Client: The target is 3-methyladenine DNA glycosylase, with this sequence: MSDPHDILRDDPGIKPLVAEHGELTLEPARDPFERLVVSIVRQQLSIASADAIRERLFERFTVEPSSLRAPSIDALADVGLSERKAETIRNVAVAFEKRGYSRDYFAEHTDGEVVAELTEITGIGPWTAKMFLVYGLGREDVFPVEDLGIRKGMWAVFDDEMDRAAMVERAERWRPYRSIASLYLWRVVD

The starting minibinder is: MTEEQRKAIEELLEEFKKESKEKMEKIKKIAESGGDKKELALAIGAFEMLIGDHFQEFDSKYAELDDKSFDEIMNLVEFYKDFIAEKRKLL

In silico complex, binder last:
């Protein structure tokens, strides 16, 4: 296995970020379901706002598929979630039970197959599915062009006029470690 | 994408812009009047949640987005989040 950071240092835009931040690593979540729920909660919220809601959710509920499909939408929303986020969390819980999702299940699937299955869940799109791949499953070769932080990082480091296609094309050189490159891009904008 | 899908995306974009304009105007009025920092924080939080809900909706409909709509959505989200970050400095 080559060191991801050796590949990333070949990119003159990323090399200084590796030097500045050290060798960032990605670690999969202990519980993929919990991490997917957290991603839905955090979507476009500040860290502080998201953490407050997450804390209340985990305090009031057992964050497991069988437990989160039972409460009313109003009960879920009472922790500070919008009705839309609460509905999506329930849909995810139902899907996890119905489809038998687990780390072992996903280990037999490509990144593209996981995205395809997750985006069939009402309320889930490619952004959410890619956050799950990166933080839930620890997949090392994900480029989340749908993420505003990634787009801002790409503009700051490379070219402030890049469009979606140009960003995706530029990220190809980081294969098979596009998730690790993304960690550096997120540091630029934090 | 079908004409029905196109119309649905356009309606969602118009709703997003309209609701966001209302949120921004409320935040500006609170900030300009020297308003209570707690009141400002709550208004900012409400706008964050609005952006998140709309982004989630657009994310869930990603396959229905052409390049123009995708770019417009991302530019709007960036603009609104930049507005929030600037106003949060008043807290």
């Amino acid at each position: 296995m080559s060191d991801p950071h050796d590949i990333l240092r070949d990119d003159p835009g990323i090399k200084p970020l590796v030097a500045e931040h050290g060798e960032l690593t990605l670690e999969p979540a202990r519980d993929p379901f919990e991490r997917l729920v957290v991603s839905i909660v955090r979507q476009q919220l500040s860290i502080a706002s998201a953490d407050a809601i997450r804390e209340r959710l985990f305090e009031r509920f057992t964050v497991e598929p069988s437990s989160l499909r039972a409460p009313s939408i109003d009960a879920l929303a009472d922790v500070g979630l919008s009705e839309r986020k609460a509905e999506t969390i329930r849909n995810v819980a139902v899907a996890f039970e119905k489809r038998g999702y687990s780390r072992d299940y996903f280990a037999e699937h490509t990144d593209g197959e996981v995205v395809a299955e997750l985006t069939e869940i009402t309320g889930i799109g490619p952004w959410t599915a890619k956050m799950f791949l990166v933080y839930g499953l620890g997949r090392e070769d994900v480029f989340p062009v749908e993420d505003l932080g990634i787009r801002k990082g790409m503009w700051a480091v490379f070219d402030d006029e890049m469009d979606r296609a140009a960003m995706v094309e530029r990220a190809e050189r980081w294969r098979p470690y596009r998730s690790i490159a993304s960690l550096y891009l997120w540091r630029v904008v934090d | 994408m079908t004409e029905e899908q196109r119309k649905a995306i356009e309606e969602l974009l118009e709703e997003f812009k309209k609701e966001s304009k209302e949120k921004m105007e409320k935040i500006k009025k609170i900030a300009e009047s020297g308003g209570d920092k707690k009141e400002l924080a709550l208004a900012i939080g409400a706008f964050e949640m609005l952006i998140g809900d709309h982004f989630q909706e657009f994310d869930s409909k990603y396959a229905e987005l052409d390049d123009k709509s995708f770019d417009e959505i991302m530019n709007l989200v960036e603009f609104y989040k930049d507005f929030i970050a600037e106003k949060r400095k008043l807290l």

Consultant: Every structure and outcome here is a computed prediction, with nothing measured in a laboratory.

Client: What does M74→L do in the binder's third helix?

Consultant: It is predicted to be tolerated, and the baseline stays. Methionine lies against target L148 and R151, while leucine reaches only L148, so that side chain's contact with R151 seems dispensable.

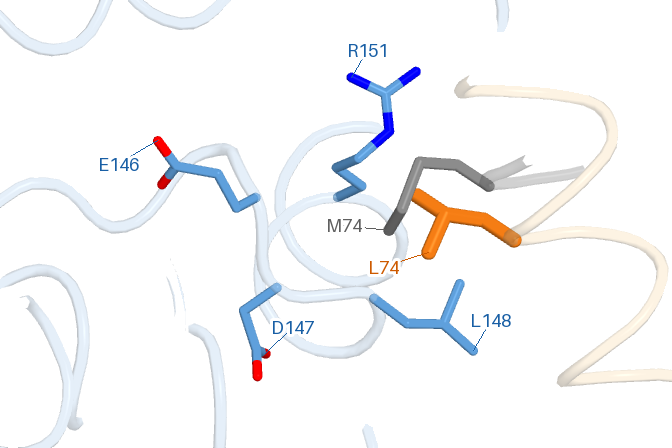
M74→L near target L148 and R151, with the old side chain gray, the new one orange and target residues blue. Throughout, dashed lines are the polar contacts of just the one model drawn; the discussion ignores those that don't recur across predictions.

Client: And F55→L, in the second helix?

Consultant: The calculation shows no real change, so phenylalanine stays. Its ring contacts target Q43, Q44 and W127, and leucine keeps only Q44. A smaller hydrophobic residue apparently suffices.

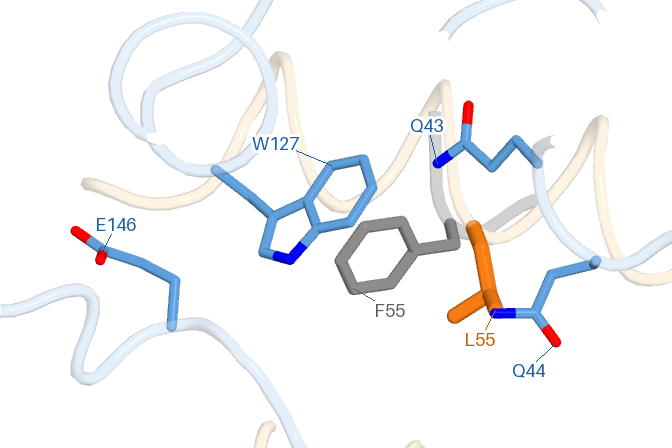
F55→L with target Q43, Q44 and W127.

Client: How does V77→K fare in the third helix?

Consultant: The modelled interface deteriorates sharply. Valine rests against target Q44. Lysine hydrogen-bonds to Q44 and reaches L148, but binder Y62 loses its packing on target P126 and E146. A long, charged chain may fit poorly here and disturb the surrounding interface.

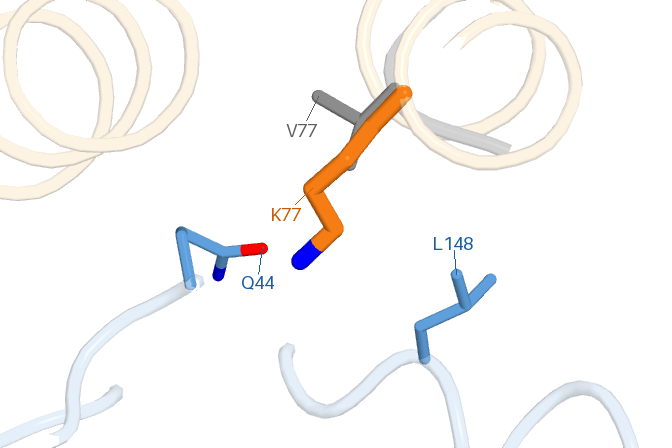
V77→K with target Q44 and L148.

Client: What about its neighbor, E78→A?

Consultant: That is predicted to be neutral and is not kept. Alanine touches target L148 as glutamate does, which suggests the acid is optional. The variant also loses the hydrogen bond from binder K81 to target Q44 without evident cost.

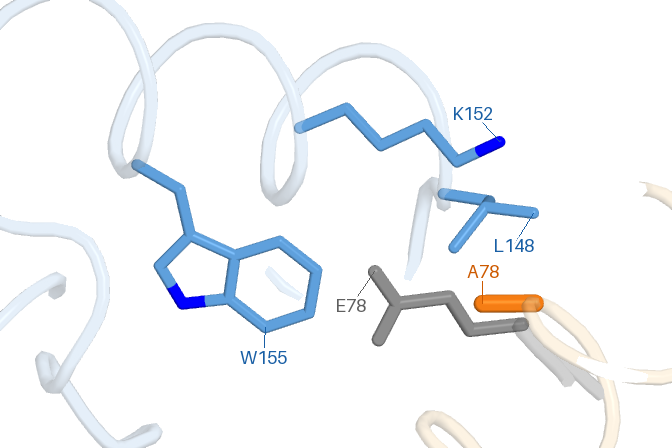
E78→A with target L148, K152 and W155.

Client: What happens with M49→Q in the second helix?

Consultant: The calculation rates it level with the baseline, which stands. Methionine packs against target L45, S82 and K85, whereas glutamine hydrogen-bonds to the backbone of target G80. The polar contact may make up for the lost packing.

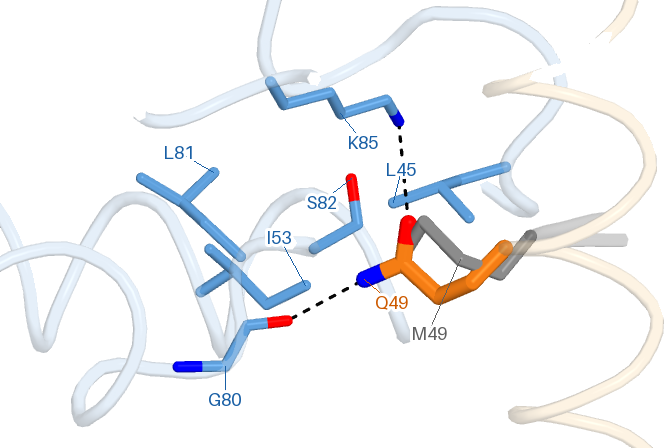
M49→Q with target L45, G80, S82 and K85.

Client: And E57→T, farther along that helix?

Consultant: It is predicted to be tolerated, without displacing the baseline. Glutamate lies against target R84 and forms a salt bridge with it. Threonine offers R84 a hydrogen bond instead, which appears to be enough.

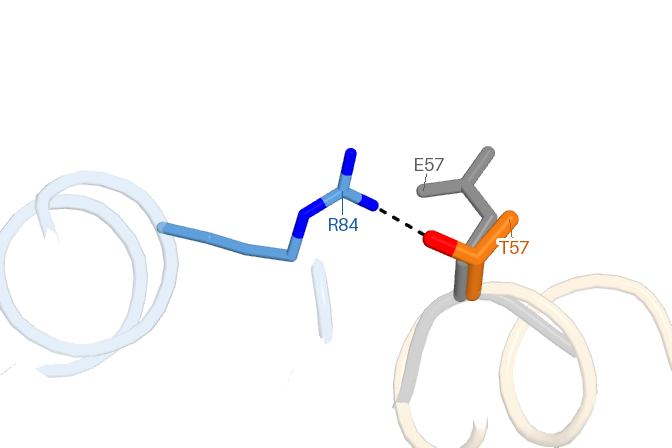
E57→T with target R84.

Client: What does D59→M do in the same helix?

Consultant: It is predicted to be severely damaging. Aspartate hydrogen-bonds to the backbone of target G125, W127 and T128, and to the T128 side chain. A target helix begins here, and its exposed backbone NH groups suit a carboxylate. Methionine merely leans on target P126, so losing that network is the likely cause.

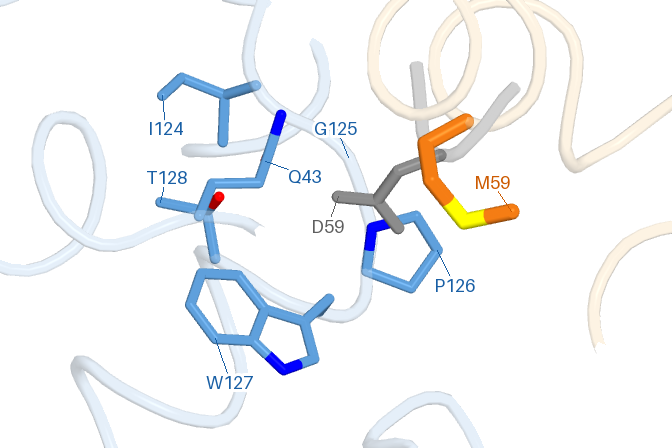
D59→M with target G125, P126, W127 and T128.

Client: How about E48→H, earlier in the second helix?

Consultant: This variant is disfavored by the calculation. Glutamate packs on target L45 and S46 and hydrogen-bonds to the S46 backbone and to target S49. Histidine keeps L45 and S49 but loses S46, perhaps because a rigid ring cannot reach the backbone as a flexible acid can.

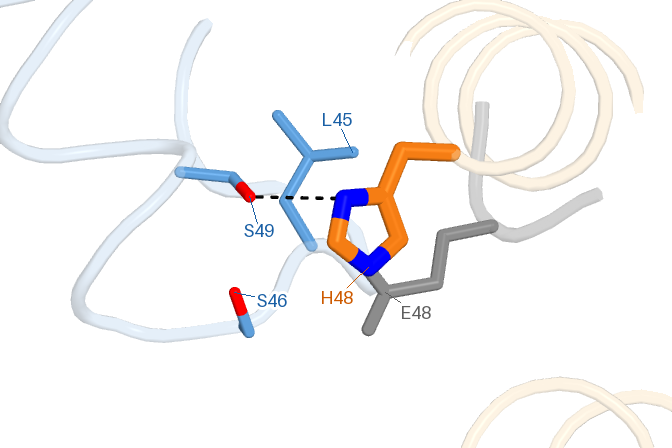
E48→H with target L45, S46 and S49.

Client: And Q56→Y, in that helix too?

Consultant: The predicted effect is strongly deleterious. Glutamine sits against target Q43 and R84 and hydrogen-bonds to T88. Tyrosine contacts target I40 and Q43, giving up both R84 and T88. The ring is probably too bulky to take glutamine's place in this polar spot.

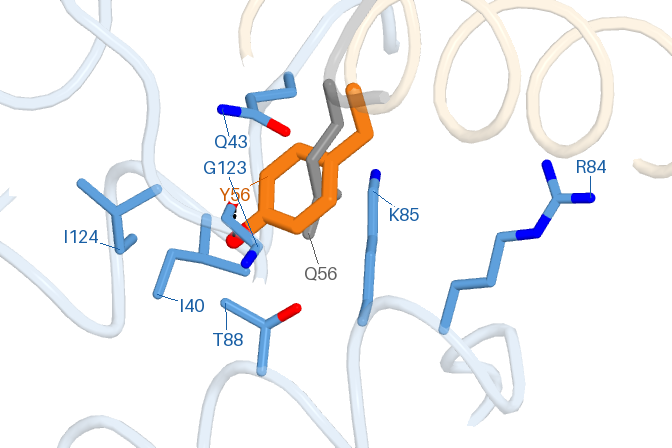
Q56→Y with target I40, Q43, R84 and T88.

Client: What about D53→N, a turn before it?

Consultant: The modelled interface deteriorates. Asparagine preserves aspartate's hydrogen bond to target S82 but loses the packing on R84, and binder D59 loses a hydrogen bond to target T128. With target R84 and K85 nearby, the negative charge probably matters.

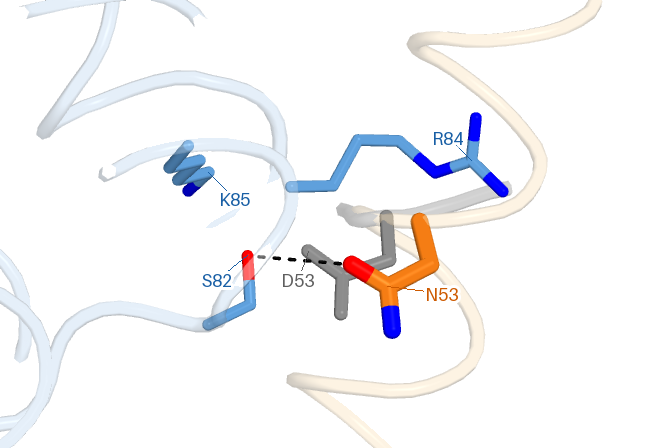
D53→N with target S82, R84 and K85.

Client: How does F70→M do in the third helix?

Consultant: It comes out neutral in the prediction, so phenylalanine remains. The ring touches target E146, R151 and R164, and methionine retains both arginines. A flexible hydrophobic chain seems able to stand in for the aromatic one.

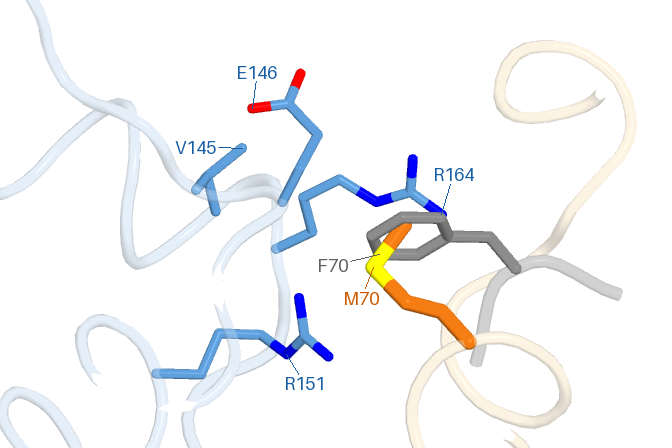
F70→M with target E146, R151 and R164.

Client: And S60→I, in the second helix?

Consultant: It is predicted to be advantageous, and this variant becomes the baseline. Both serine and isoleucine pack against target G123, so the contacts alone do not explain the gain. Possibly the larger nonpolar side chain covers the exposed backbone at that glycine more fully.

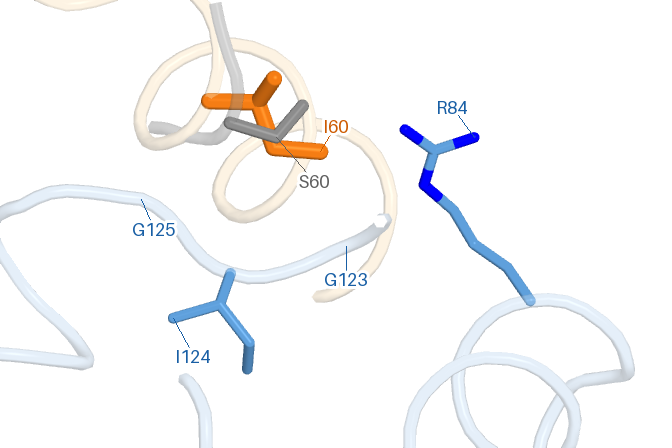
S60→I with target R84, G123, I124 and G125.

Client: What does D66→N do, in the loop between the second and third helices?

Consultant: The modelled interface is essentially unchanged, and the substitution is not kept. Either residue only grazes target R164, so the charge probably contributes little. Binder M49 also loses contact with target K85, as it does in several disfavored variants, so that loss is a poor explanation for their outcomes.

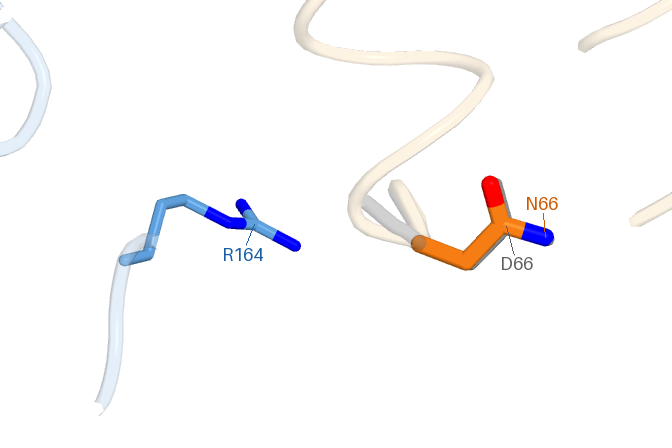
D66→N with target R164.

Client: What about M74→L with I60 in place?

Consultant: Again it is predicted to be tolerated, and the baseline holds. In this background methionine and leucine both pack only on target L148, which either hydrophobic residue seems to suit.

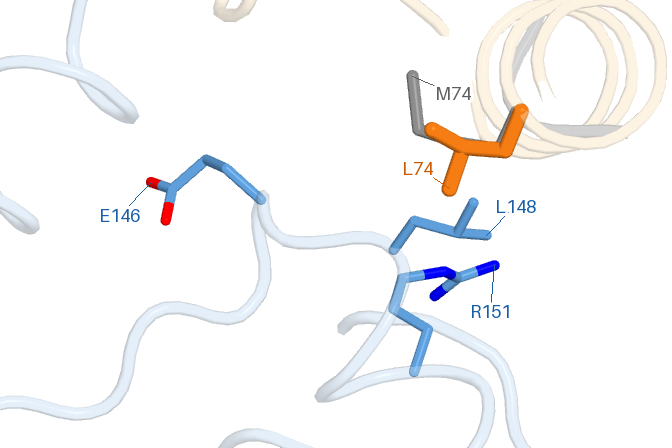
M74→L in the I60 background, with target L148 and R151.

Client: And Y62→K, late in the second helix?

Consultant: The calculation strongly disfavors it. Tyrosine packs against target P126, E146 and R164 and hydrogen-bonds to R164. Lysine keeps P126 and E146 but loses R164 entirely. It lacks the broad ring, and its positive charge may be repelled by the arginine.

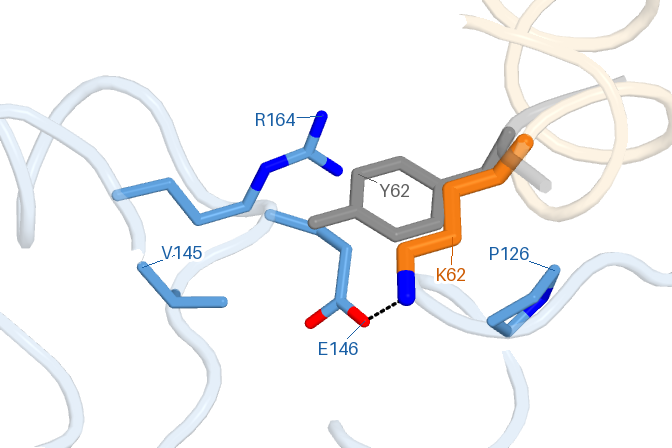
Y62→K with target P126, E146 and R164.

Client: How does D53→Q fare?

Consultant: It is predicted to be highly damaging. Aspartate's hydrogen bond to target S82 disappears, and glutamine only brushes R84. Binder E48 also loses a hydrogen bond to target S46. Both amides tried here remove the charge, but only the longer one forfeits S82, suggesting that length matters as well.

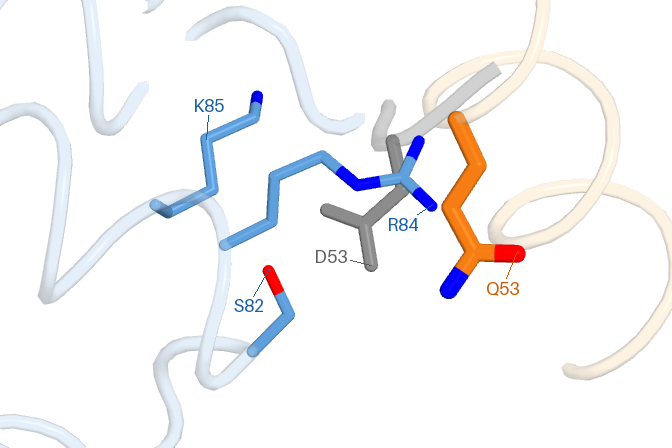
D53→Q with target S82, R84 and K85.

Client: What about G52→S, next to it?

Consultant: The modelled interface improves, making this the new baseline. Glycine makes only glancing contact with target Q43, Q44 and K85. Serine hydrogen-bonds to the Q43 backbone, packs on target L45, and bonds to K85 through both its side chain and its backbone. Target K85 also gains a salt bridge with binder D53 and a hydrogen bond with binder Q56. The small hydroxyl plausibly fills a gap and organizes this polar network.

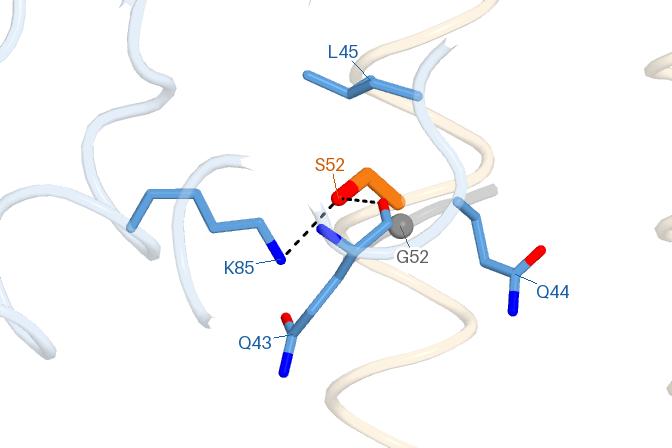
G52→S with target Q43, Q44, L45 and K85.

Client: Which design comes out best overall?

Consultant: The one carrying S60→I and G52→S. It is predicted to be far better than the start, with a confidently modelled interface. Its sequence is: MTEEQRKAIEELLEEFKKESKEKMEKIKKIAESGGDKKELALAIGAFEMLISDHFQEFDIKYAELDDKSFDEIMNLVEFYKDFIAEKRKLL

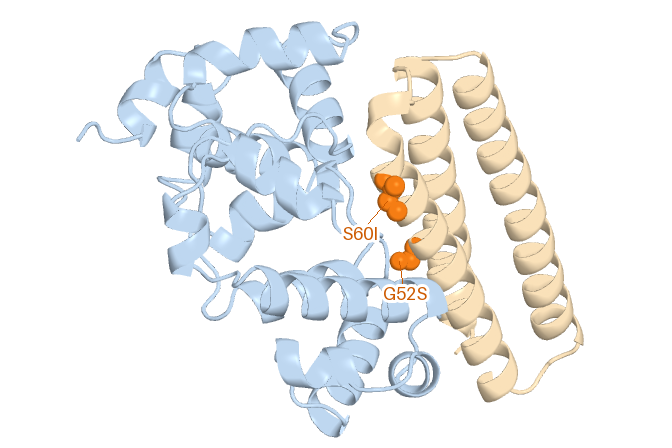
The final complex, with the target pale blue, the binder pale orange and the side chains at S52 and I60 as orange spheres.

Client: So what does this target want from a binder?

Consultant: The predictions favor a second helix with closely fitted polar side chains. On the binder, that means D59 for the backbone around target G125 to T128, the short acid D53 for target S82, R84 and K85, and a small hydroxyl at 52 between target Q43 and K85. They also favor E48 for target S46 and S49, Q56 for target T88, and Y62 for target P126, E146 and R164. Branched hydrophobic residues suit binder position 60, over target G123, and position 77, against target Q44.

Binder positions 49, 55, 57, 66, 70, 74 and 78 each tolerate the single substitution tried, without predicted gain. The calculation argues against replacing the acids at 48, 53 and 59 with the uncharged residues tried, putting a bulky ring at 56, or placing lysine at 62 or 77.